Biochemist: Which surface of the target, a DUF2007 domain-containing protein, does this nanobody cover?

The target sequence is: MEIVLSMEQKNLQRVKDILLKDDVVSRASIVFKEAKGLTGKEGFYCYISGSEEQCKKALEKVKMKNEKTGEVTELAKEVSSKEKEEVVSKIKEEEDKALEGFGGIFQE

The starting nanobody is: EVQLVESGGGLVQPGGSLRLSCAASGFDFDNYRMSWVRQAPGKGLEWVATIWSGGIFTDYVDSVQGRFTISRDNAKKSLYLQMNSLRAEDTAVYYCARNSLFYPGYGGRFNLRGQGTLVTVSS

Modelled complex:
Amino acid sequence: MEIVLSMEQKNLQRVKDILLKDDVVSRASIVFKEAKGLTGKEGFYCYISGSEEQCKKALEKVKMKNEKTGEVTELAKEVSSKEKEEVVSKIKEEEDKALEGFGGIFQE
Amino acid sequence: EVQLVESGGGLVQPGGSLRLSCAASGFDFDNYRMSWVRQAPGKGLEWVATIWSGGIFTDYVDSVQGRFTISRDNAKKSLYLQMNSLRAEDTAVYYCARNSLFYPGYGGRFNLRGQGTLVTVSS
Repeated sequence: MEIVLSMEQKNLQRVKDILLKDDVVSRASIVFKEAKGLTGKEGFYCYISGSEEQCKKALEKVKMKNEKTGEVTELAKEVSSKEKEEVVSKIKEEEDKALEGFGGIFQE
Repeated sequence: EVQLVESGGGLVQPGGSLRLSCAASGFDFDNYRMSWVRQAPGKGLEWVATIWSGGIFTDYVDSVQGRFTISRDNAKKSLYLQMNSLRAEDTAVYYCARNSLFYPGYGGRFNLRGQGTLVTVSS
């Protein structure tokens, strides 16, 4: 399962602390990228690739509910399918550029 | 330029220790799971250990569990392998490897490695 979250720069470190330290979510592949270089938008993306449980938990963990008012504060939001495809394509493109130079090898 | 450069290999006696280092450059090291893989003489590649991007979650092949410790320093863009209680069967070329973002799990697909550093465990 794959999800892409978007967030404002002010929330970046808090989202990192939540997701990278969570026992379940941190076992996924988690990538943070500045949005400007990918889509031209402001802020950051978080790409998550993992199990359904890991992705669902990540979505829950980035939402903070005020128990008194019932208001939900979202530190990050899931992007549209179109924006997700664009972000994933750019990340994959960057990964595929590697592998010339000292000892770089593509394998499986 | 994207590269991984391993160092710290050498000759050590059984029961000894070594610390391997890997310097990463030219890519967003902090976002990648990083691994150590090794190749013993005349053998194929064996996955040794993986550390997740946050530096908290780690996993190891059974044969090194409890003896080897993988770690990372994202500020220095560096990956480490502390190898204790070394055995003759640990003799190999050790490679620092970058895991693909698209294949989660242990020992997954690697899309970059360095030239390796030789570890010889011998009397």

Structural biologist: It covers the target's strand from S29 to K33, the neighbouring K21 and R27, the helix carrying I91 and E95, and the C-terminal tail. Numbering is sequential along each chain, without an antibody scheme. All the structures and binding effects here are predicted, not measured.

Biochemist: The first round is I56M, in CDR2, where isoleucine rests against target K21. What happens?

Structural biologist: It is predicted to be tolerated, with no real change. Methionine meets the same lysine, so either hydrophobic side chain seems adequate. The starting sequence remains the working design.

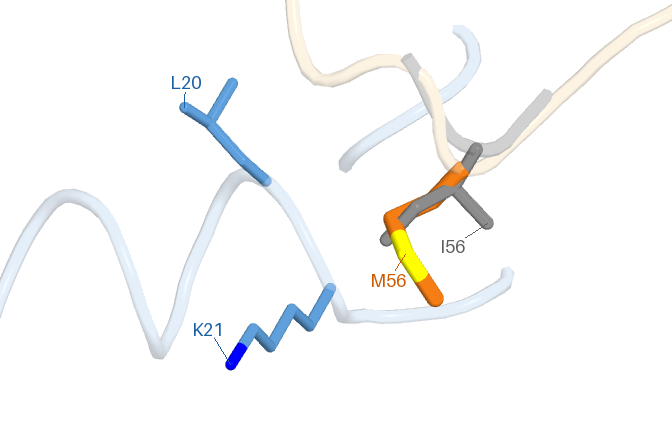
I56M beside target L20 and K21, with the old side chain gray, the new one orange and target residues blue. Each close-up shows one of several predicted models, with close polar atoms joined by dashes; some don't hold up in repeat predictions, and the text doesn't count them.

Biochemist: What about N31W, in CDR1? The asparagine touches target V31 and F32 and hydrogen-bonds to the latter's backbone.

Structural biologist: That is expected to hurt. Tryptophan cannot be placed reliably, so its contacts are unknown, but a bulky ring probably cannot reproduce the small amide's bond.

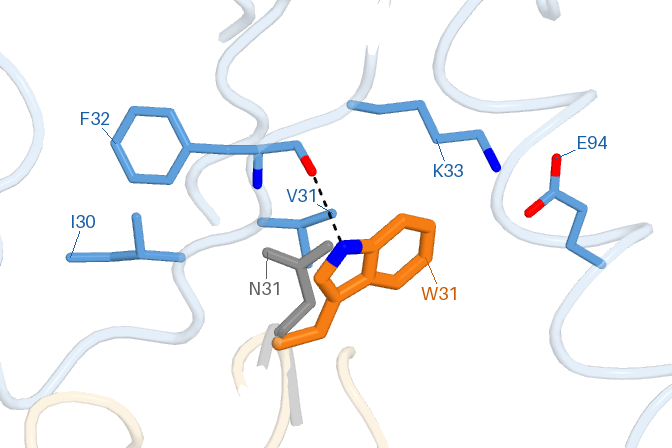
N31W with target V31, F32 and K33.

Biochemist: And F57Y, where the CDR2 phenylalanine lies against target R27?

Structural biologist: Predicted binding is about the same, and phenylalanine stays. Tyrosine keeps the contact, and its hydroxyl apparently adds little.

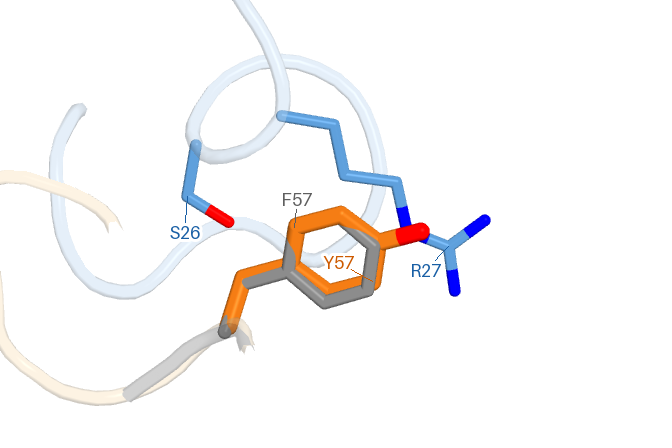
F57Y beside target S26 and R27.

Biochemist: N31L replaces the asparagine on target V31 and F32 with something nearer its size. How does that fare?

Structural biologist: The variant is less likely to bind, by the model. Leucine's placement is uncertain too. It cannot make a side-chain hydrogen bond, which suggests that polarity matters here as well as size.

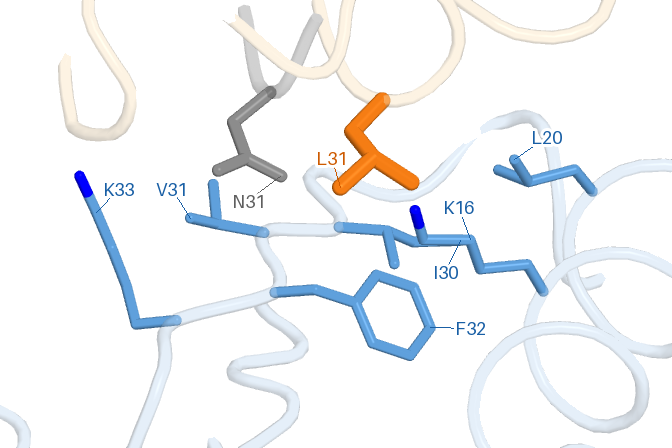
N31L with target I30, V31, F32 and K33.

Biochemist: In CDR3, binder F110 only grazes target F106. What does F110I do?

Structural biologist: It is predicted to improve binding and enters the working design. Isoleucine also just brushes that residue, while binder P104 gains contact with target S49 and binder N31 stops leaning on target F32. A smaller side chain may let the loop settle differently, but the local contacts don't explain the gain.

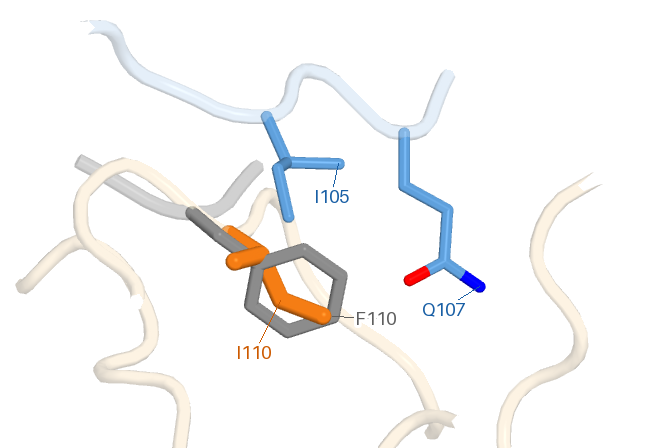
F110I near target I105 and Q107.

Biochemist: Next is F102W+N111L. Binder F102 nestles among target Y47, I91, K92 and E95, and binder N111 touches and hydrogen-bonds to that glutamate.

Structural biologist: Together they are expected to reduce affinity. Tryptophan keeps the same neighbours, whereas leucine gives up the bond and lies against target L99. Binder P104 also leaves target S49. The lost bond is a plausible cause, though the mutations can't be judged separately.

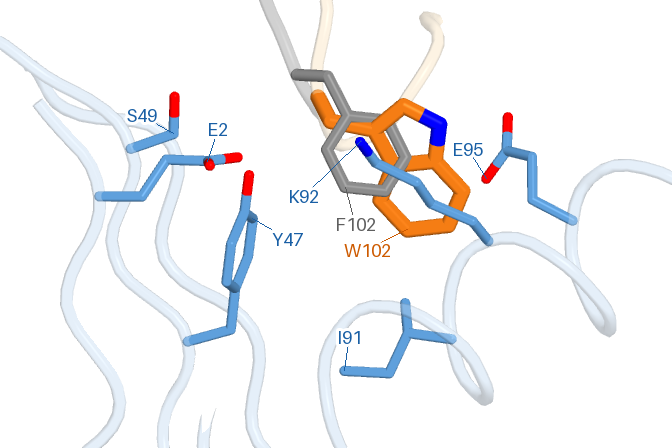
F102W among target Y47, I91, K92 and E95.

Biochemist: Does G108A matter? That CDR3 glycine has no lasting contact with the target.

Structural biologist: It is predicted to be damaging. Alanine makes no lasting contact either, so the interface offers no explanation. Perhaps the loop needs glycine's backbone freedom.

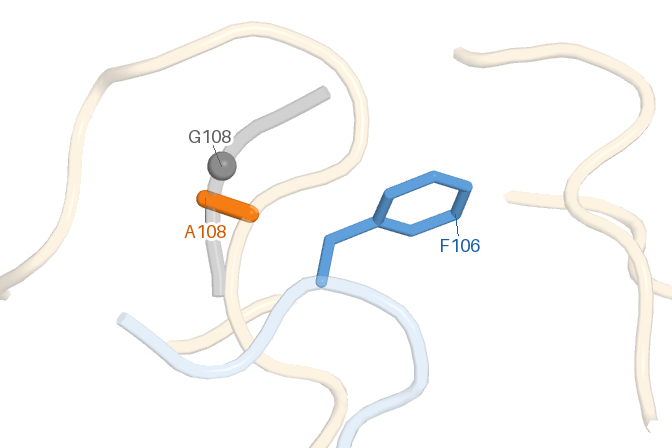
G108A near target F106.

Biochemist: How about D28S, at the CDR1 aspartate that forms a salt bridge with target K33?

Structural biologist: It is expected to hurt. Serine finds no stable partner, and in CDR3, Y103 meets target G50 while P104 leaves target S49. Losing the charge pair is the likeliest cost.

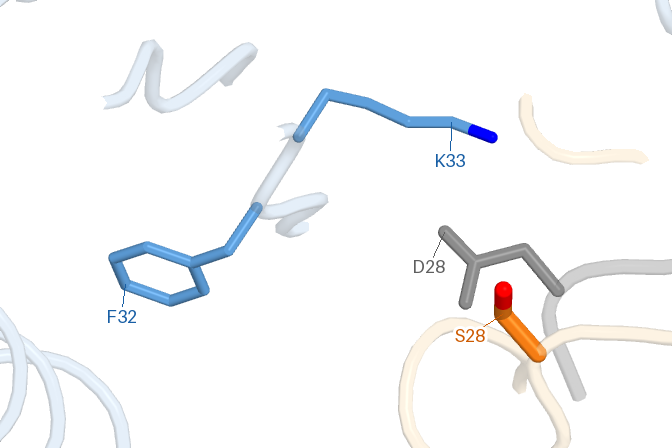
D28S beside target F32 and K33.

Biochemist: F102Y adds a hydroxyl to the binder ring sitting among target Y47, I91, K92 and E95. What follows?

Structural biologist: Binding is predicted to be impaired. Tyrosine hydrogen-bonds to the backbone of target I91 and K92 and still touches K92 and E95, but loses the packing against Y47 and I91. Binder P104 and N111 lose packing too. The new bonds probably fail to repay a poorer hydrophobic fit.

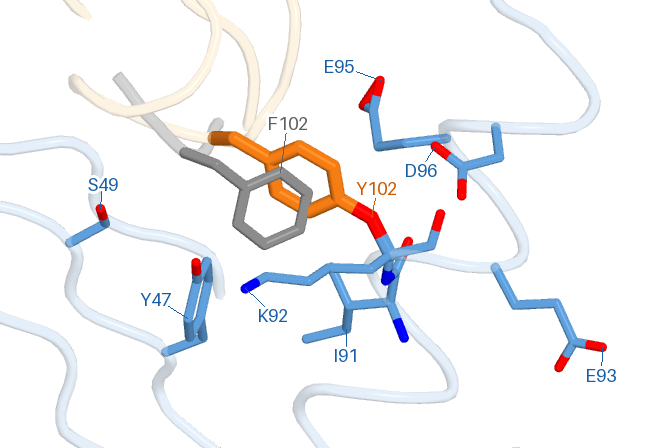
F102Y among target Y47, I91, K92 and E95.

Biochemist: What of F57Q+I110V? In the working design, binder F57 lies against target S26 and R27, and binder I110 skims target F106.

Structural biologist: The pair is expected to enhance affinity, and both are carried forward. Glutamine keeps the ring's partners and hydrogen-bonds to both, while valine settles against target I105. Binder P104 and N111 lose their packing on target S49 and E95, respectively. An amide plausibly suits that polar patch, and valine the hydrophobic tail, but neither earns the credit alone.

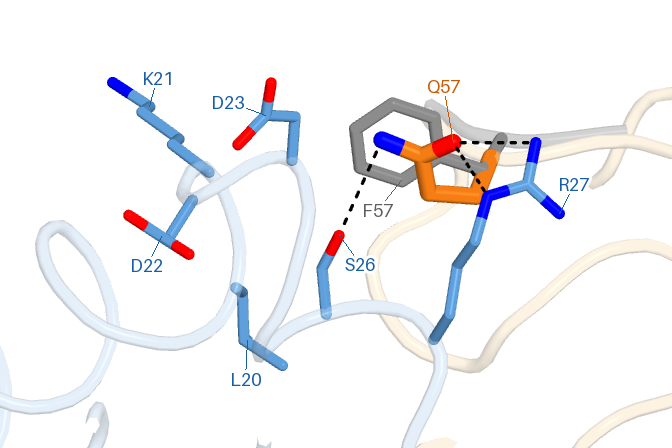
F57Q with target K21, S26 and R27.

Biochemist: Now L101P, in CDR3. The leucine touches target V31, and its backbone hydrogen-bonds to target S29 and E95.

Structural biologist: By the model, this design is less likely to bind. Proline touches target V31 and E95 and keeps the S29 bond, but loses the E95 bond, presumably because it has no backbone NH. Binder D28 loses its salt bridge, and binder S100 its bond to target E95. A new bridge from binder R98 to that glutamate, and contacts from binder P104 to target S49 and G50, apparently don't compensate.

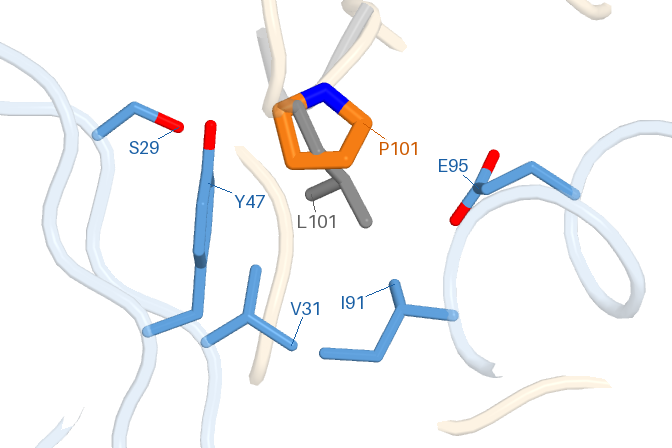
L101P with target S29, V31 and E95.

Biochemist: And L101F, at the same leucine over target V31?

Structural biologist: It is predicted to impair binding. Phenylalanine retains that contact and both backbone bonds, and also reaches target I91, while binder V110 shifts from target I105 to F106. The contacts show no clear cause, though the larger ring may displace the loop.

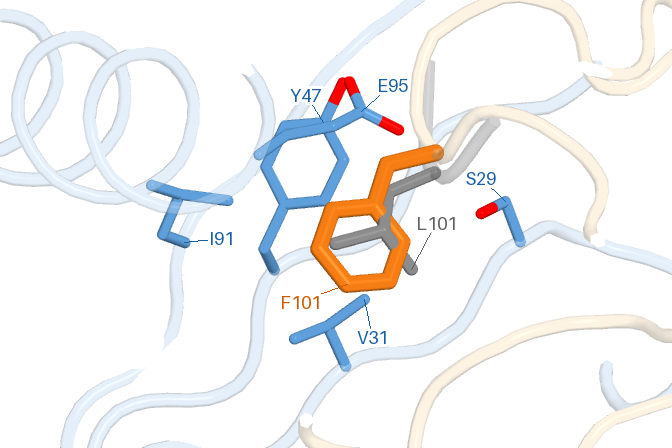
L101F with target S29, V31, I91 and E95.

Biochemist: What does V110F+N111D do? The valine rests on target I105, while the asparagine bonds to target E95 and touches target L99.

Structural biologist: The combination is expected to reduce affinity. Phenylalanine moves onto target F106, and binder P104 regains target S49. Aspartate still touches target L99 but puts a negative charge near E95. Repulsion is a likely contributor, and the earlier F110I round suggests the ring may cost something too.

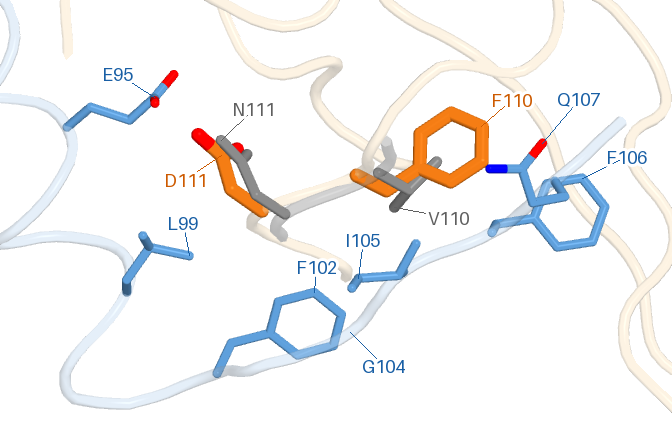
V110F+N111D with target E95, L99, I105 and F106.

Biochemist: In CDR2, W52 lies against target R27 and hydrogen-bonds to its backbone. How does W52Y fare?

Structural biologist: It is predicted to be advantageous and joins the working design. Tyrosine lacks that bond but contacts both target S26 and R27. Binder D59 gains a salt bridge with target R27, and binder R33 reaches target S29, although binder Q57 lets go of target S26. The smaller ring may allow its neighbours a closer approach.

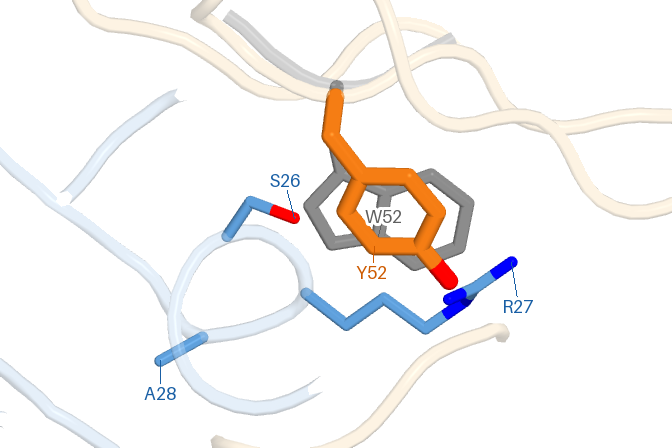
W52Y beside target S26, R27 and A28.

Biochemist: What about R98H? This CDR3 arginine makes only glancing contact with target E95, A98 and L99.

Structural biologist: The mutation is expected to hurt. Histidine sits against target L99, and binder framework residues V37 and W47 meet the target's tail. However, binder N111 loses its bond to target E95, and binder R33 leaves target S29. The arginine may help position the loop indirectly.

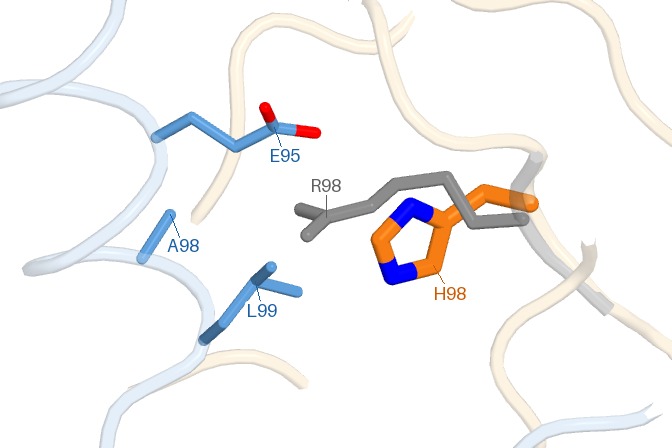
R98H near target E95, A98 and L99.

Biochemist: And N31D? Here the asparagine touches target V31 and still bonds to the backbone of target F32.

Structural biologist: It is predicted to be severely damaging. Aspartate keeps the contact with target V31 and forms a salt bridge with K33, but the backbone bond disappears, as does binder R33's contact with target S29. Taken with tryptophan and leucine, this suggests that the site needs a compact hydrogen-bond donor, which a charge pair cannot replace.

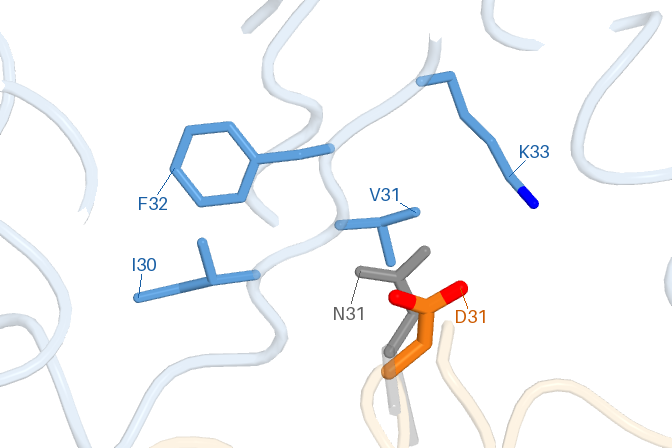
N31D with target V31, F32 and K33.

Biochemist: Which design ranks highest overall?

Structural biologist: The one carrying W52Y+F57Q+F110V relative to the start. It is far more likely to bind than the starting nanobody, by the model, although confidence in its interface is moderate.

Its sequence is: EVQLVESGGGLVQPGGSLRLSCAASGFDFDNYRMSWVRQAPGKGLEWVATIYSGGIQTDYVDSVQGRFTISRDNAKKSLYLQMNSLRAEDTAVYYCARNSLFYPGYGGRVNLRGQGTLVTVSS

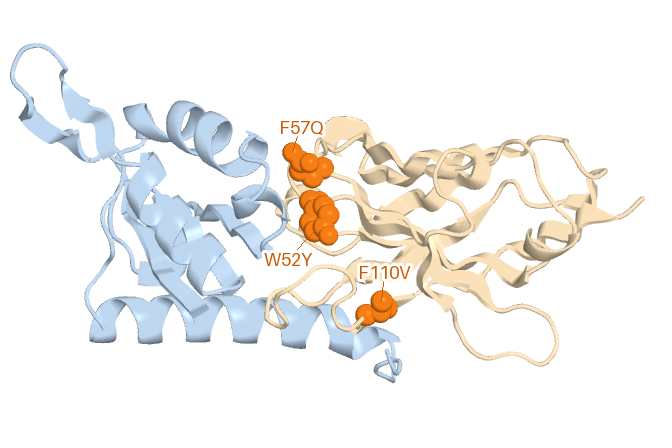
The whole final complex, with the target pale blue, the binder pale orange and side chains that differ from the start as orange spheres.

Biochemist: So what does this target want from a binder?

Structural biologist: Along the target strand, the predictions favor an acidic binder D28 opposite target K33, and the amide of binder N31 against the backbone. Around target R27, they favor the binder's Y52 ring and D59 charge, with Q57 supported only as part of a paired mutation. Binder position 56 accepts isoleucine or methionine.

In CDR3, they favor leucine at 101 over target V31, phenylalanine at 102 against target Y47 and I91, and neutral donors at 100 and 111 for target E95. They also prefer arginine at binder position 98, glycine at 108 and a small, branched hydrophobic residue at 110.

They argue against replacing binder N31, putting proline at 101, enlarging 101 or 102, and probably placing an acid beside target E95. An added contact does not necessarily help predicted binding when it displaces one already there.